# A helical minibinder against Csac_0863

The starting design was an 89-residue minibinder that laid its second and third helices against a largely helical face of Csac_0863, a UPF0342 protein from *Caldicellulosiruptor*. All structures, and the effect of every change, were inferred from computation rather than measured.

Target sequence: MRNVYDIAYELANALKESNEFKRFKAAKEKIEKDEKLKQMVMDFKKKQLELEQKRLQGQEVTSSDVYSLQQLYQIISLNPDIEEYLSSEMMLAKILADISKIIAEAVDLKDEMFGLLESK

Starting binder: MSGRERRRERRRAEMRREGKKLLESFVKKPPSELTDSDLVDILLKAISAPFLYTAEHDLTPSEKQGFRQGVFEAFSKLTAEVEEARRRQ

Computed backbone of the complex, before any changes:
């Protein structure tokens, strides 16, 4: 019977062969060939991270923040290559999250975490 | 315009309407009560939700374009309404 690490490598290989990963890889390569598109994606991700950190730290969100994010959204909606990259990235991230959930449920880690968090 | 192209245009317009409905579903207060924090929260959801919708509904590129345009149009309308409400007060 194989150990869990052997099975984990088999899972990784299956992910590399998946349509979701192939779609993401193709989209990523297309972005990386165009320095302007690459910079636009980086700027979008940087701004998104800045706003999430601001909200998590309890800092006040301003009208300038709303305007900045709206402009970035418009850029995404006008560029199908950027949209495909971000969409395929999110699809792959969802699969990874689903796999993590399956594993956590199988070992009852979720119940132990919730029990710990619910205690004073 | 070919039949195939006409059908693509109809699907894009349908997705545009669905995008507007999605954005509107995130709005839980009238424009006079929406804060800038509320608007950022709505927009962050509007950015991420189309990616999830795509994963769940296997949208074509044309359908995704229509959907995101609908979301953008609805948000732009919302921000204009919020600004108008703020000017009245």
């Amino acid at each position: 019977m194989r150990n869990v690490y052997d099975i984990a490598y088999e899972l990784a290989n299956a992910l590399k062969e998946s349509n979701e990963f192939k779609r993401f890889k193709a989209a990523k390569e297309k972005i990386e060939k165009d320095e302007k598109l690459k910079q636009m994606v980086m700027d979008f991700k940087k701004k998104q991270l800045e706003l999430e950190q601001k909200r998590l730290q309890g800092q006040e969100v301003t009208s300038s923040d709303v305007y900045s994010l709206q402009q970035l959204y418009q850029i995404i909606s006008l560029n199908p290559d950027i949209e495909e990259y971000l969409s395929s990235e999110m699809m792959l991230a969802k699969i990874l999250a689903d796999i993590s959930k399956i594993i956590a449920e199988a070992v009852d880690l979720k119940d132990e975490m919730f029990g710990l968090l619910e205690s004073k | 315009m070919s039949g195939r192209e006409r059908r693509r245009e109809r699907r894009r317009a349908e997705m545009r309407r669905e995008g507007k409905k999605l954005l509107e579903s995130f709005v839980k207060k009238p424009p006079s009560e929406l804060t800038d924090s509320d608007l950022v929260d709505i927009l962050l959801k509007a950015i991420s939700a189309p990616f999830l919708y795509t994963a769940e509904h296997d949208l074509t590129p044309s359908e995704k374009q229509g959907f995101r345009q609908g979301v953008f149009e609805a948000f732009s309308k919302l921000t204009a309404e919020v600004e108008e409400a703020r000017r009245r007060q």

Binder helix 2 presented a nonpolar ridge of Val40, Leu43, Leu44, Ile47 and Phe51, running from the target's Val61 past Leu69 and Tyr73 to Met90. Helix 3 added Val71, Phe72 and Phe75 alongside. Salt bridges joined binder Asp41 to target Arg55, and binder Lys64 and Arg68 to target Glu83.

## Round 1: R68H

The predicted consequence of R68H, in helix 3, was greatly strengthened binding. Histidine gave up arginine's salt bridge to target Glu83, but hydrogen-bonded to both Glu83 and Tyr73 and rested against Ser77. Binder Phe51 also left target Met90 and gained Ile76 and Ser77. A compact ring linking two polar partners may suit this site better than a long, flexible cation. This variant became the baseline.

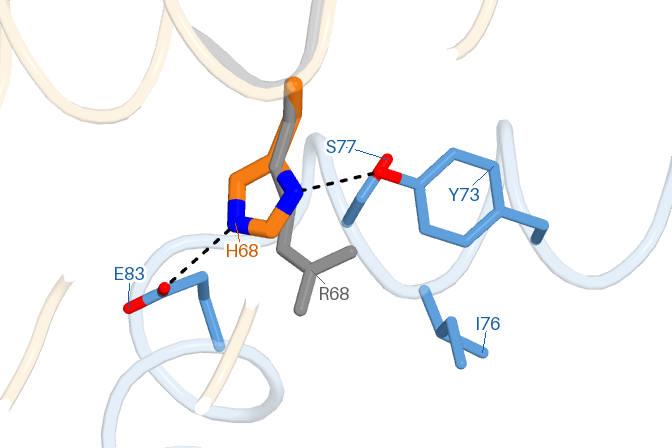
R68H, with the old side chain in gray, the new one in orange, and target Tyr73, Ile76, Ser77 and Glu83 in blue. Here and below, any dashes link polar atoms that lie close in one sampled model; the text follows the consensus of the predictions, so the two can differ.

## Round 2: S37D

The S37D variant was predicted to bind about as well as the baseline. Early in helix 2, aspartate replaced serine's hydrogen bonds to target Arg55 with a salt bridge and stayed against Val61. One polar link apparently offset the other, and Ser37 was retained.

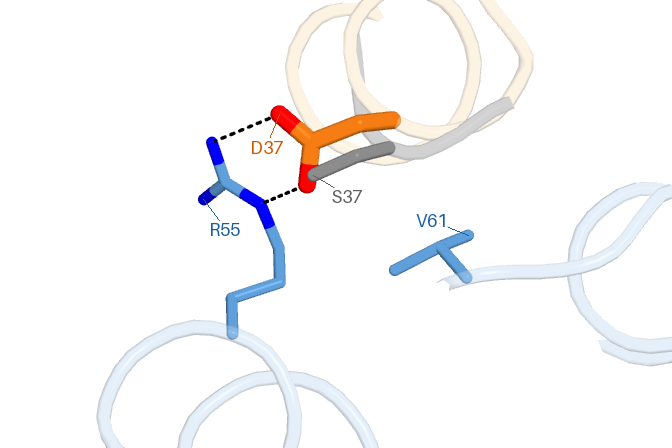
S37D beside target Arg55 and Val61.

## Round 3: D41E

With D41E, modelled target engagement was comparable to the baseline. Either acid on helix 2 lay against target Arg55 and paired with its charge, so the extra methylene brought no new partner. Asp41 stayed.

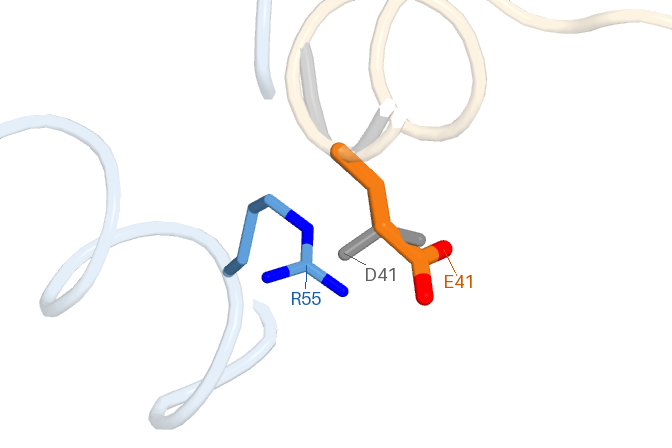
D41E next to target Arg55.

## Round 4: T79I

Against the target, T79I was predicted to perform on par with the baseline. Threonine in helix 3 had only grazed target Val66 and Gln70. Isoleucine settled against Val66 and Tyr67, and the binder's own Glu83 gained a hydrogen bond to that tyrosine. These additions brought no evident benefit, and the change was set aside.

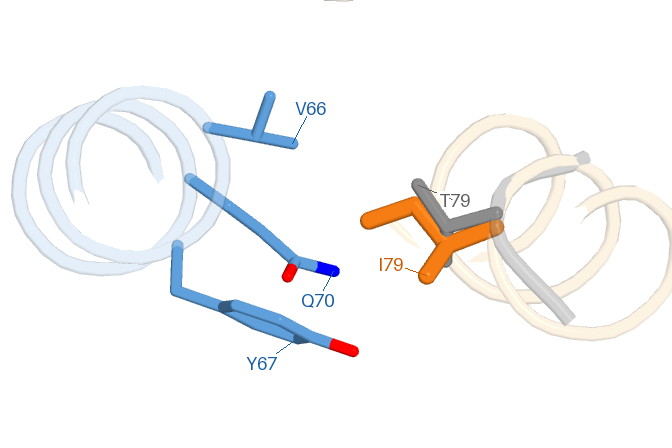
T79I with target Val66, Tyr67 and Gln70.

## Round 5: V40L

The computed consequence of V40L was stronger binding. Valine in helix 2 had touched target Leu51, Arg55, Val61, Asp65 and Val66, whereas leucine kept only Leu51 and Val61. Binder Asp36 also lost target Val66, and binder Ser37 its hydrogen bonds to target Arg55. The contacts did not explain the gain, although leucine's greater preference for helices may have contributed. The change was carried forward.

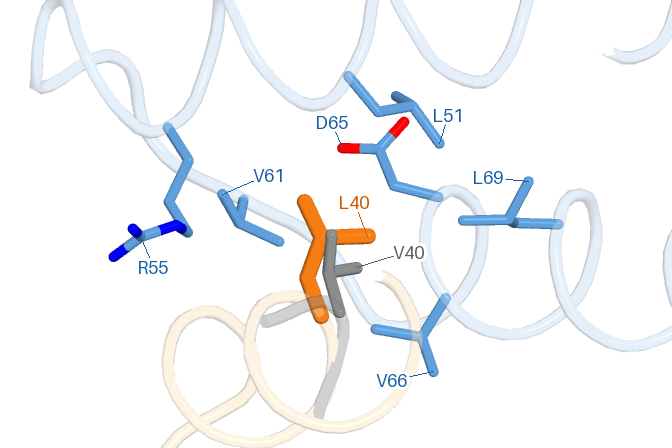
V40L among target Leu51, Arg55, Val61, Asp65, Val66 and Leu69.

## Round 6: L44M

The L44M variant was expected to bind much as the baseline did. Midway along helix 2, methionine kept target Leu69 and exchanged Glu52 for Gln48 and Leu51, while binder Asp41 lost its packing against target Arg55. The site seemed to accept either nonpolar chain, and Leu44 remained.

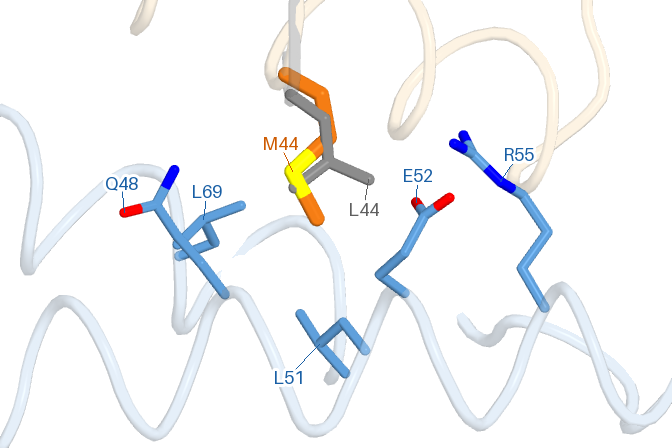
L44M near target Gln48, Leu51, Glu52, Arg55 and Leu69.

## Round 7: P50A

With P50A, predicted engagement improved over the baseline. Neither residue did more than brush target Tyr73, and binder Phe51 and Phe72 lost contact with target Ser77 and Tyr73, respectively. The benefit may therefore have arisen within helix 2: proline lacks the amide hydrogen needed for a regular helical hydrogen bond, and alanine supplies it. Ala50 joined the baseline.

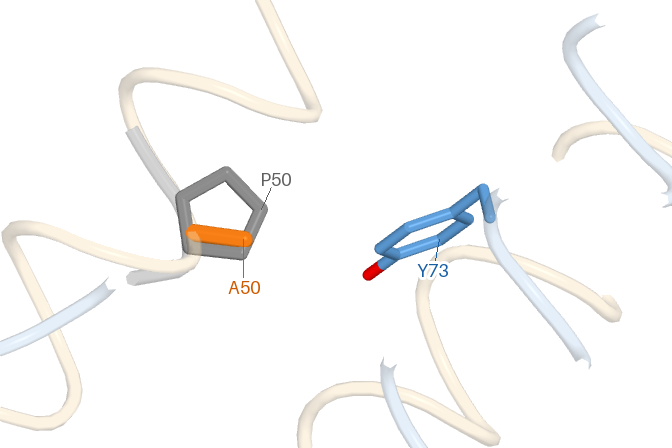
P50A opposite target Tyr73.

## Round 8: T54H

Against the target, T54H was predicted to perform worse than the baseline. Near the end of helix 2, histidine preserved threonine's hydrogen bond to target Glu83 and added packing there. However, the salt bridges from binder Glu56 to target Lys94 and from binder Asp58 to target Arg23 disappeared. The larger side chain may have displaced this end of the helix. Thr54 was kept.

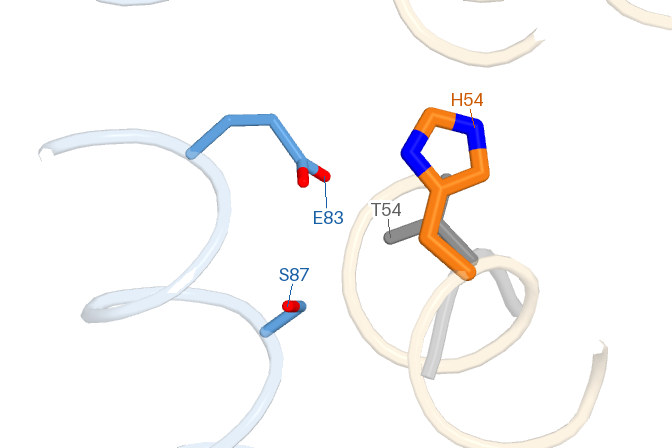
T54H beside target Glu83 and Ser87.

## Round 9: T54Q

The modelled consequence of T54Q was weakened binding. Glutamine lost the hydrogen bond to target Glu83, and binder Glu56 lost both its contact with target Met91 and its salt bridge to Lys94. Both larger replacements had thus disturbed the same bridge, suggesting that threonine's small size mattered. The baseline stood.

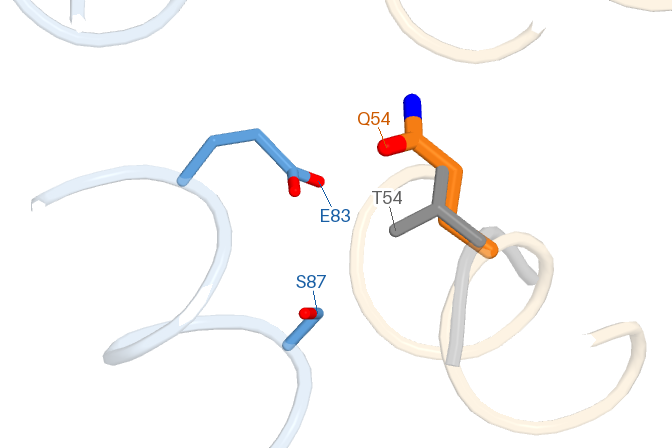
T54Q with target Glu83 and Ser87.

## Round 10: A50I

The A50I variant was predicted to bind less well than the baseline. Isoleucine leaned on target Tyr73, which alanine had scarcely reached, and binder Phe72 regained that ring as well. Despite the added contact, a β-branched residue may, like proline, have suited the helix less well than alanine. Ala50 stayed.

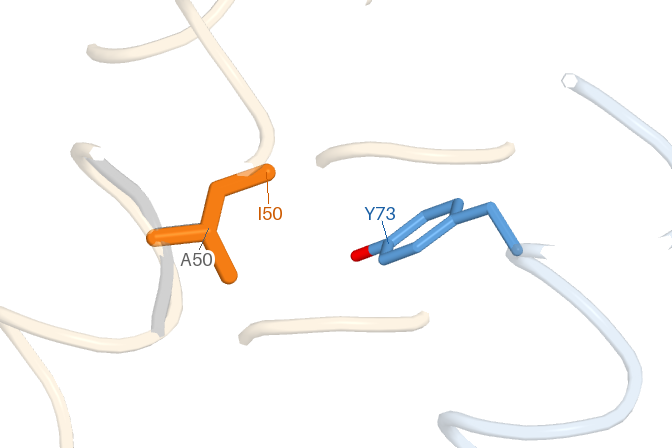
A50I next to target Tyr73.

## Round 11: L40V

With the reversion L40V, computed engagement was comparable to the baseline. Valine released target Arg55 and recovered Asp65 and Val66, while binder Asp36 and Phe72 regained target Val66 and Tyr73, respectively. Leucine's earlier advantage was not reproduced with Ala50 present, so it may have depended on context. Leu40 nevertheless remained.

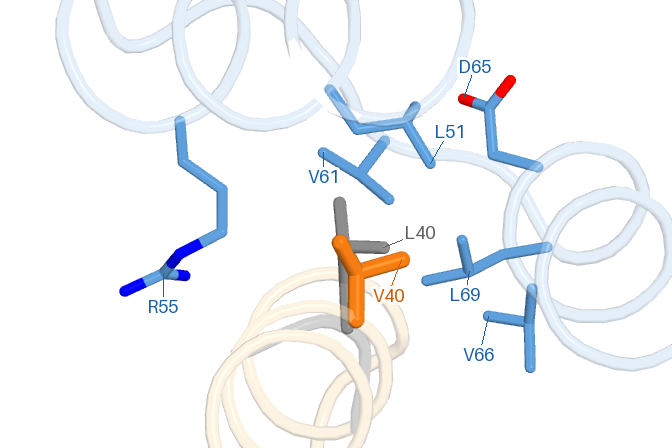
L40V among target Leu51, Arg55, Val61, Asp65, Val66 and Leu69.

## Round 12: H68R

Against the target, the reversion H68R was expected to perform worse than the baseline. Arginine restored the salt bridge to target Glu83 and hydrogen-bonded to the backbone of Ser77, but lost Tyr73. New hydrogen bonds formed elsewhere to target Ser87 and Arg23, while the salt bridges of binder Glu56 and Asp58 broke. As in the first round, linking target Tyr73 and Glu83 appeared more useful than pairing charges here. His68 was retained.

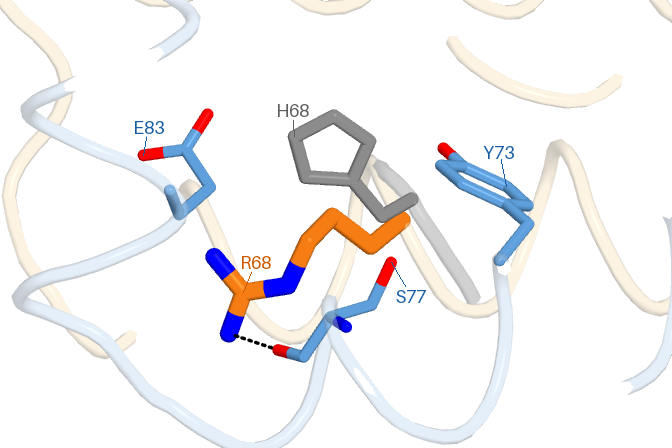
H68R near target Tyr73, Ser77 and Glu83.

## Round 13: V71I

The predicted consequence of V71I was preserved binding. Both side chains reached from helix 3 to target Tyr73, and the added carbon found no further partner. Val71 was kept.

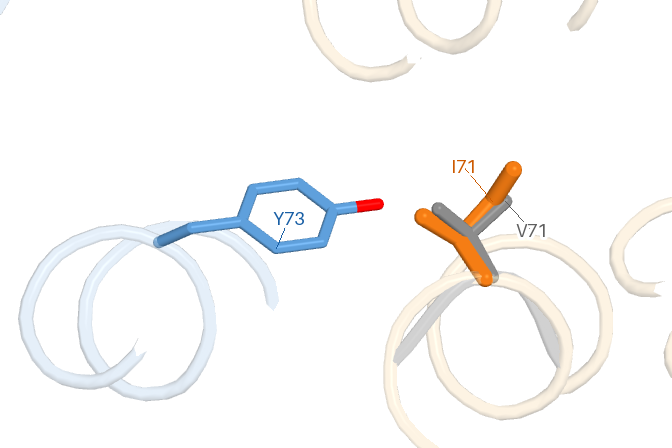
V71I beside target Tyr73.

## Round 14: L44V

The L44V variant was modelled to bind about as well as the baseline. Leucine had lain against target Gln48, Glu52 and Leu69, while the shorter valine only skimmed Gln48 and Leu69. Together with the methionine result, this suggested that close packing here contributed little. Leu44 stayed.

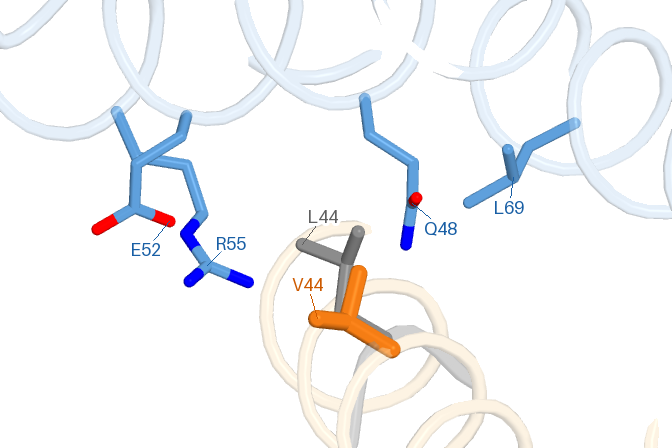
L44V with target Gln48, Glu52, Arg55 and Leu69.

## Round 15: D41W

With D41W, predicted engagement remained level with the baseline. Tryptophan forfeited the salt bridge to target Arg55 but still lay against that side chain. Either the bridge was dispensable or the aromatic face compensated for it. The change was not adopted.

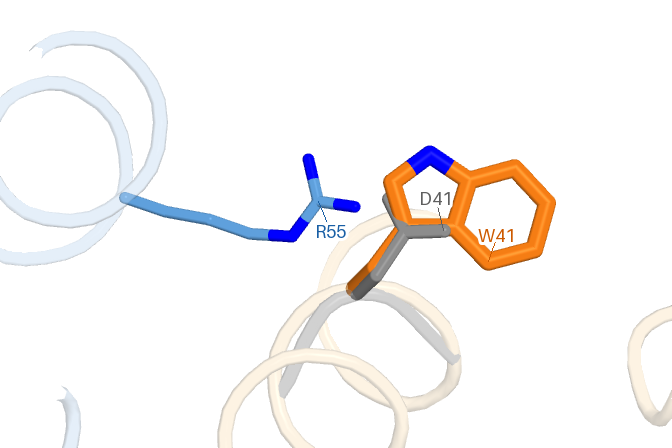
D41W opposite target Arg55.

## Round 16: F72H

Against the target, F72H was computed to perform on par with the baseline. Histidine in helix 3 kept phenylalanine's contacts with target Gln70 and Gln74 and added a hydrogen bond to the latter. This polar patch seemed to accept either ring, and Phe72 remained.

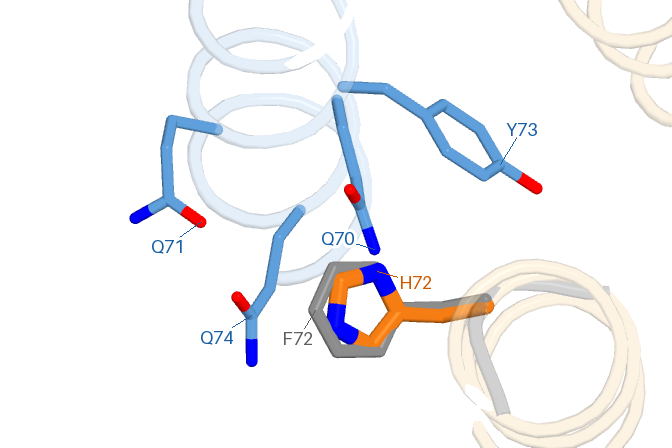
F72H near target Gln70, Gln71, Tyr73 and Gln74.

## Round 17: S76L

The expected consequence of S76L was essentially unchanged binding. Leucine in helix 3 removed serine's hydrogen bond to target Gln70 and hardly met that residue. The bond was probably worth little, as is common where water competes. Ser76 was retained.

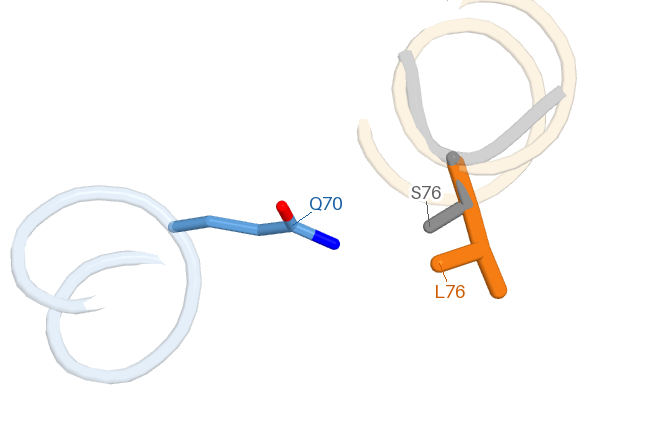
S76L next to target Gln70.

## Round 18: D36I

The D36I variant was predicted to bind much like the baseline. At the start of helix 2, isoleucine kept target Val61 and Thr62 but lost Ser63, including the hydrogen bond to its backbone. Binder Leu39 and Leu40 also drew away from target Val66 and Arg55, respectively. This edge of the interface appeared tolerant, and Asp36 stayed.

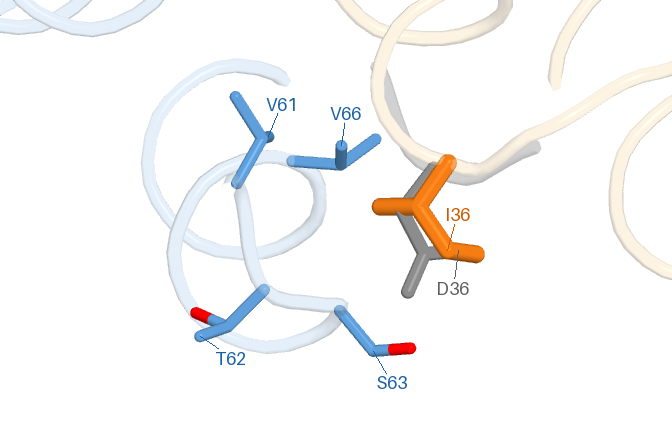
D36I beside target Val61, Thr62, Ser63 and Val66.

## Round 19: F75Y

With F75Y, modelled engagement was comparable to the baseline. Either ring on helix 3 covered target Val66 and Gln70, and the hydroxyl made no new bond to the target. Phe75 was kept.

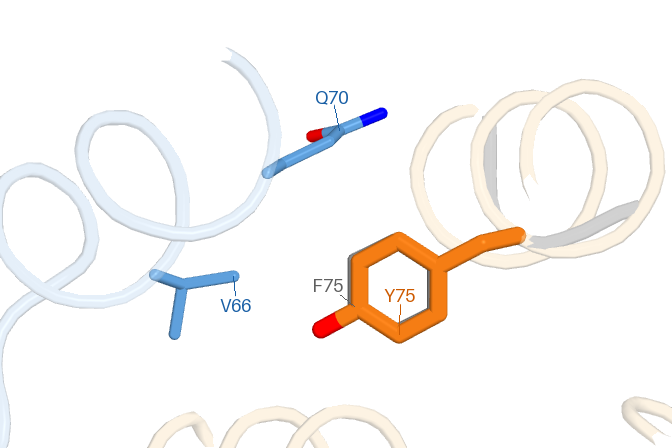
F75Y with target Val66 and Gln70.

## The final design

The best design carried V40L/P50A/R68H. It was predicted to bind far better than the start, and its interface was modelled with confidence.

Final binder: MSGRERRRERRRAEMRREGKKLLESFVKKPPSELTDSDLLDILLKAISAAFLYTAEHDLTPSEKQGFHQGVFEAFSKLTAEVEEARRRQ

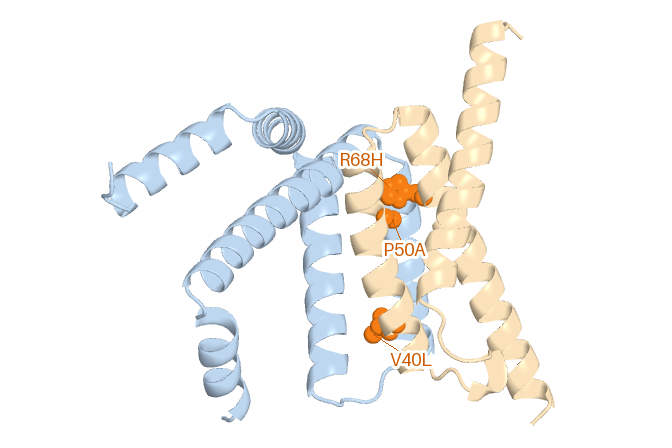
The final complex, with the target in pale blue, the binder in pale orange, and the side chains changed by V40L/P50A/R68H as orange spheres.

## What this target wants from a binder

The predictions most clearly favored histidine at binder position 68, within hydrogen-bonding reach of target Tyr73 and Glu83. They also favored small, helix-forming alanine at 50 and compact, polar threonine at 54. They argued against arginine at 68, proline or isoleucine at 50, and histidine or glutamine at 54. Several setbacks coincided with loss of the bridge from binder Glu56 to target Lys94, which may be worth preserving.

Binder Leu43, Ile47 and Phe51 formed the modelled nonpolar center over target Phe44, Leu69, Tyr73 and Leu86, although they were never varied. Binder position 40 suited an aliphatic residue, with an uncertain preference for leucine. The substitutions tried at binder positions 36, 37, 41, 44, 71, 72, 75, 76 and 79 were tolerated without gain. Overall, the predictions favored side chains of the proper size and shape around target Tyr73 and Glu83 over additional contacts at the rim.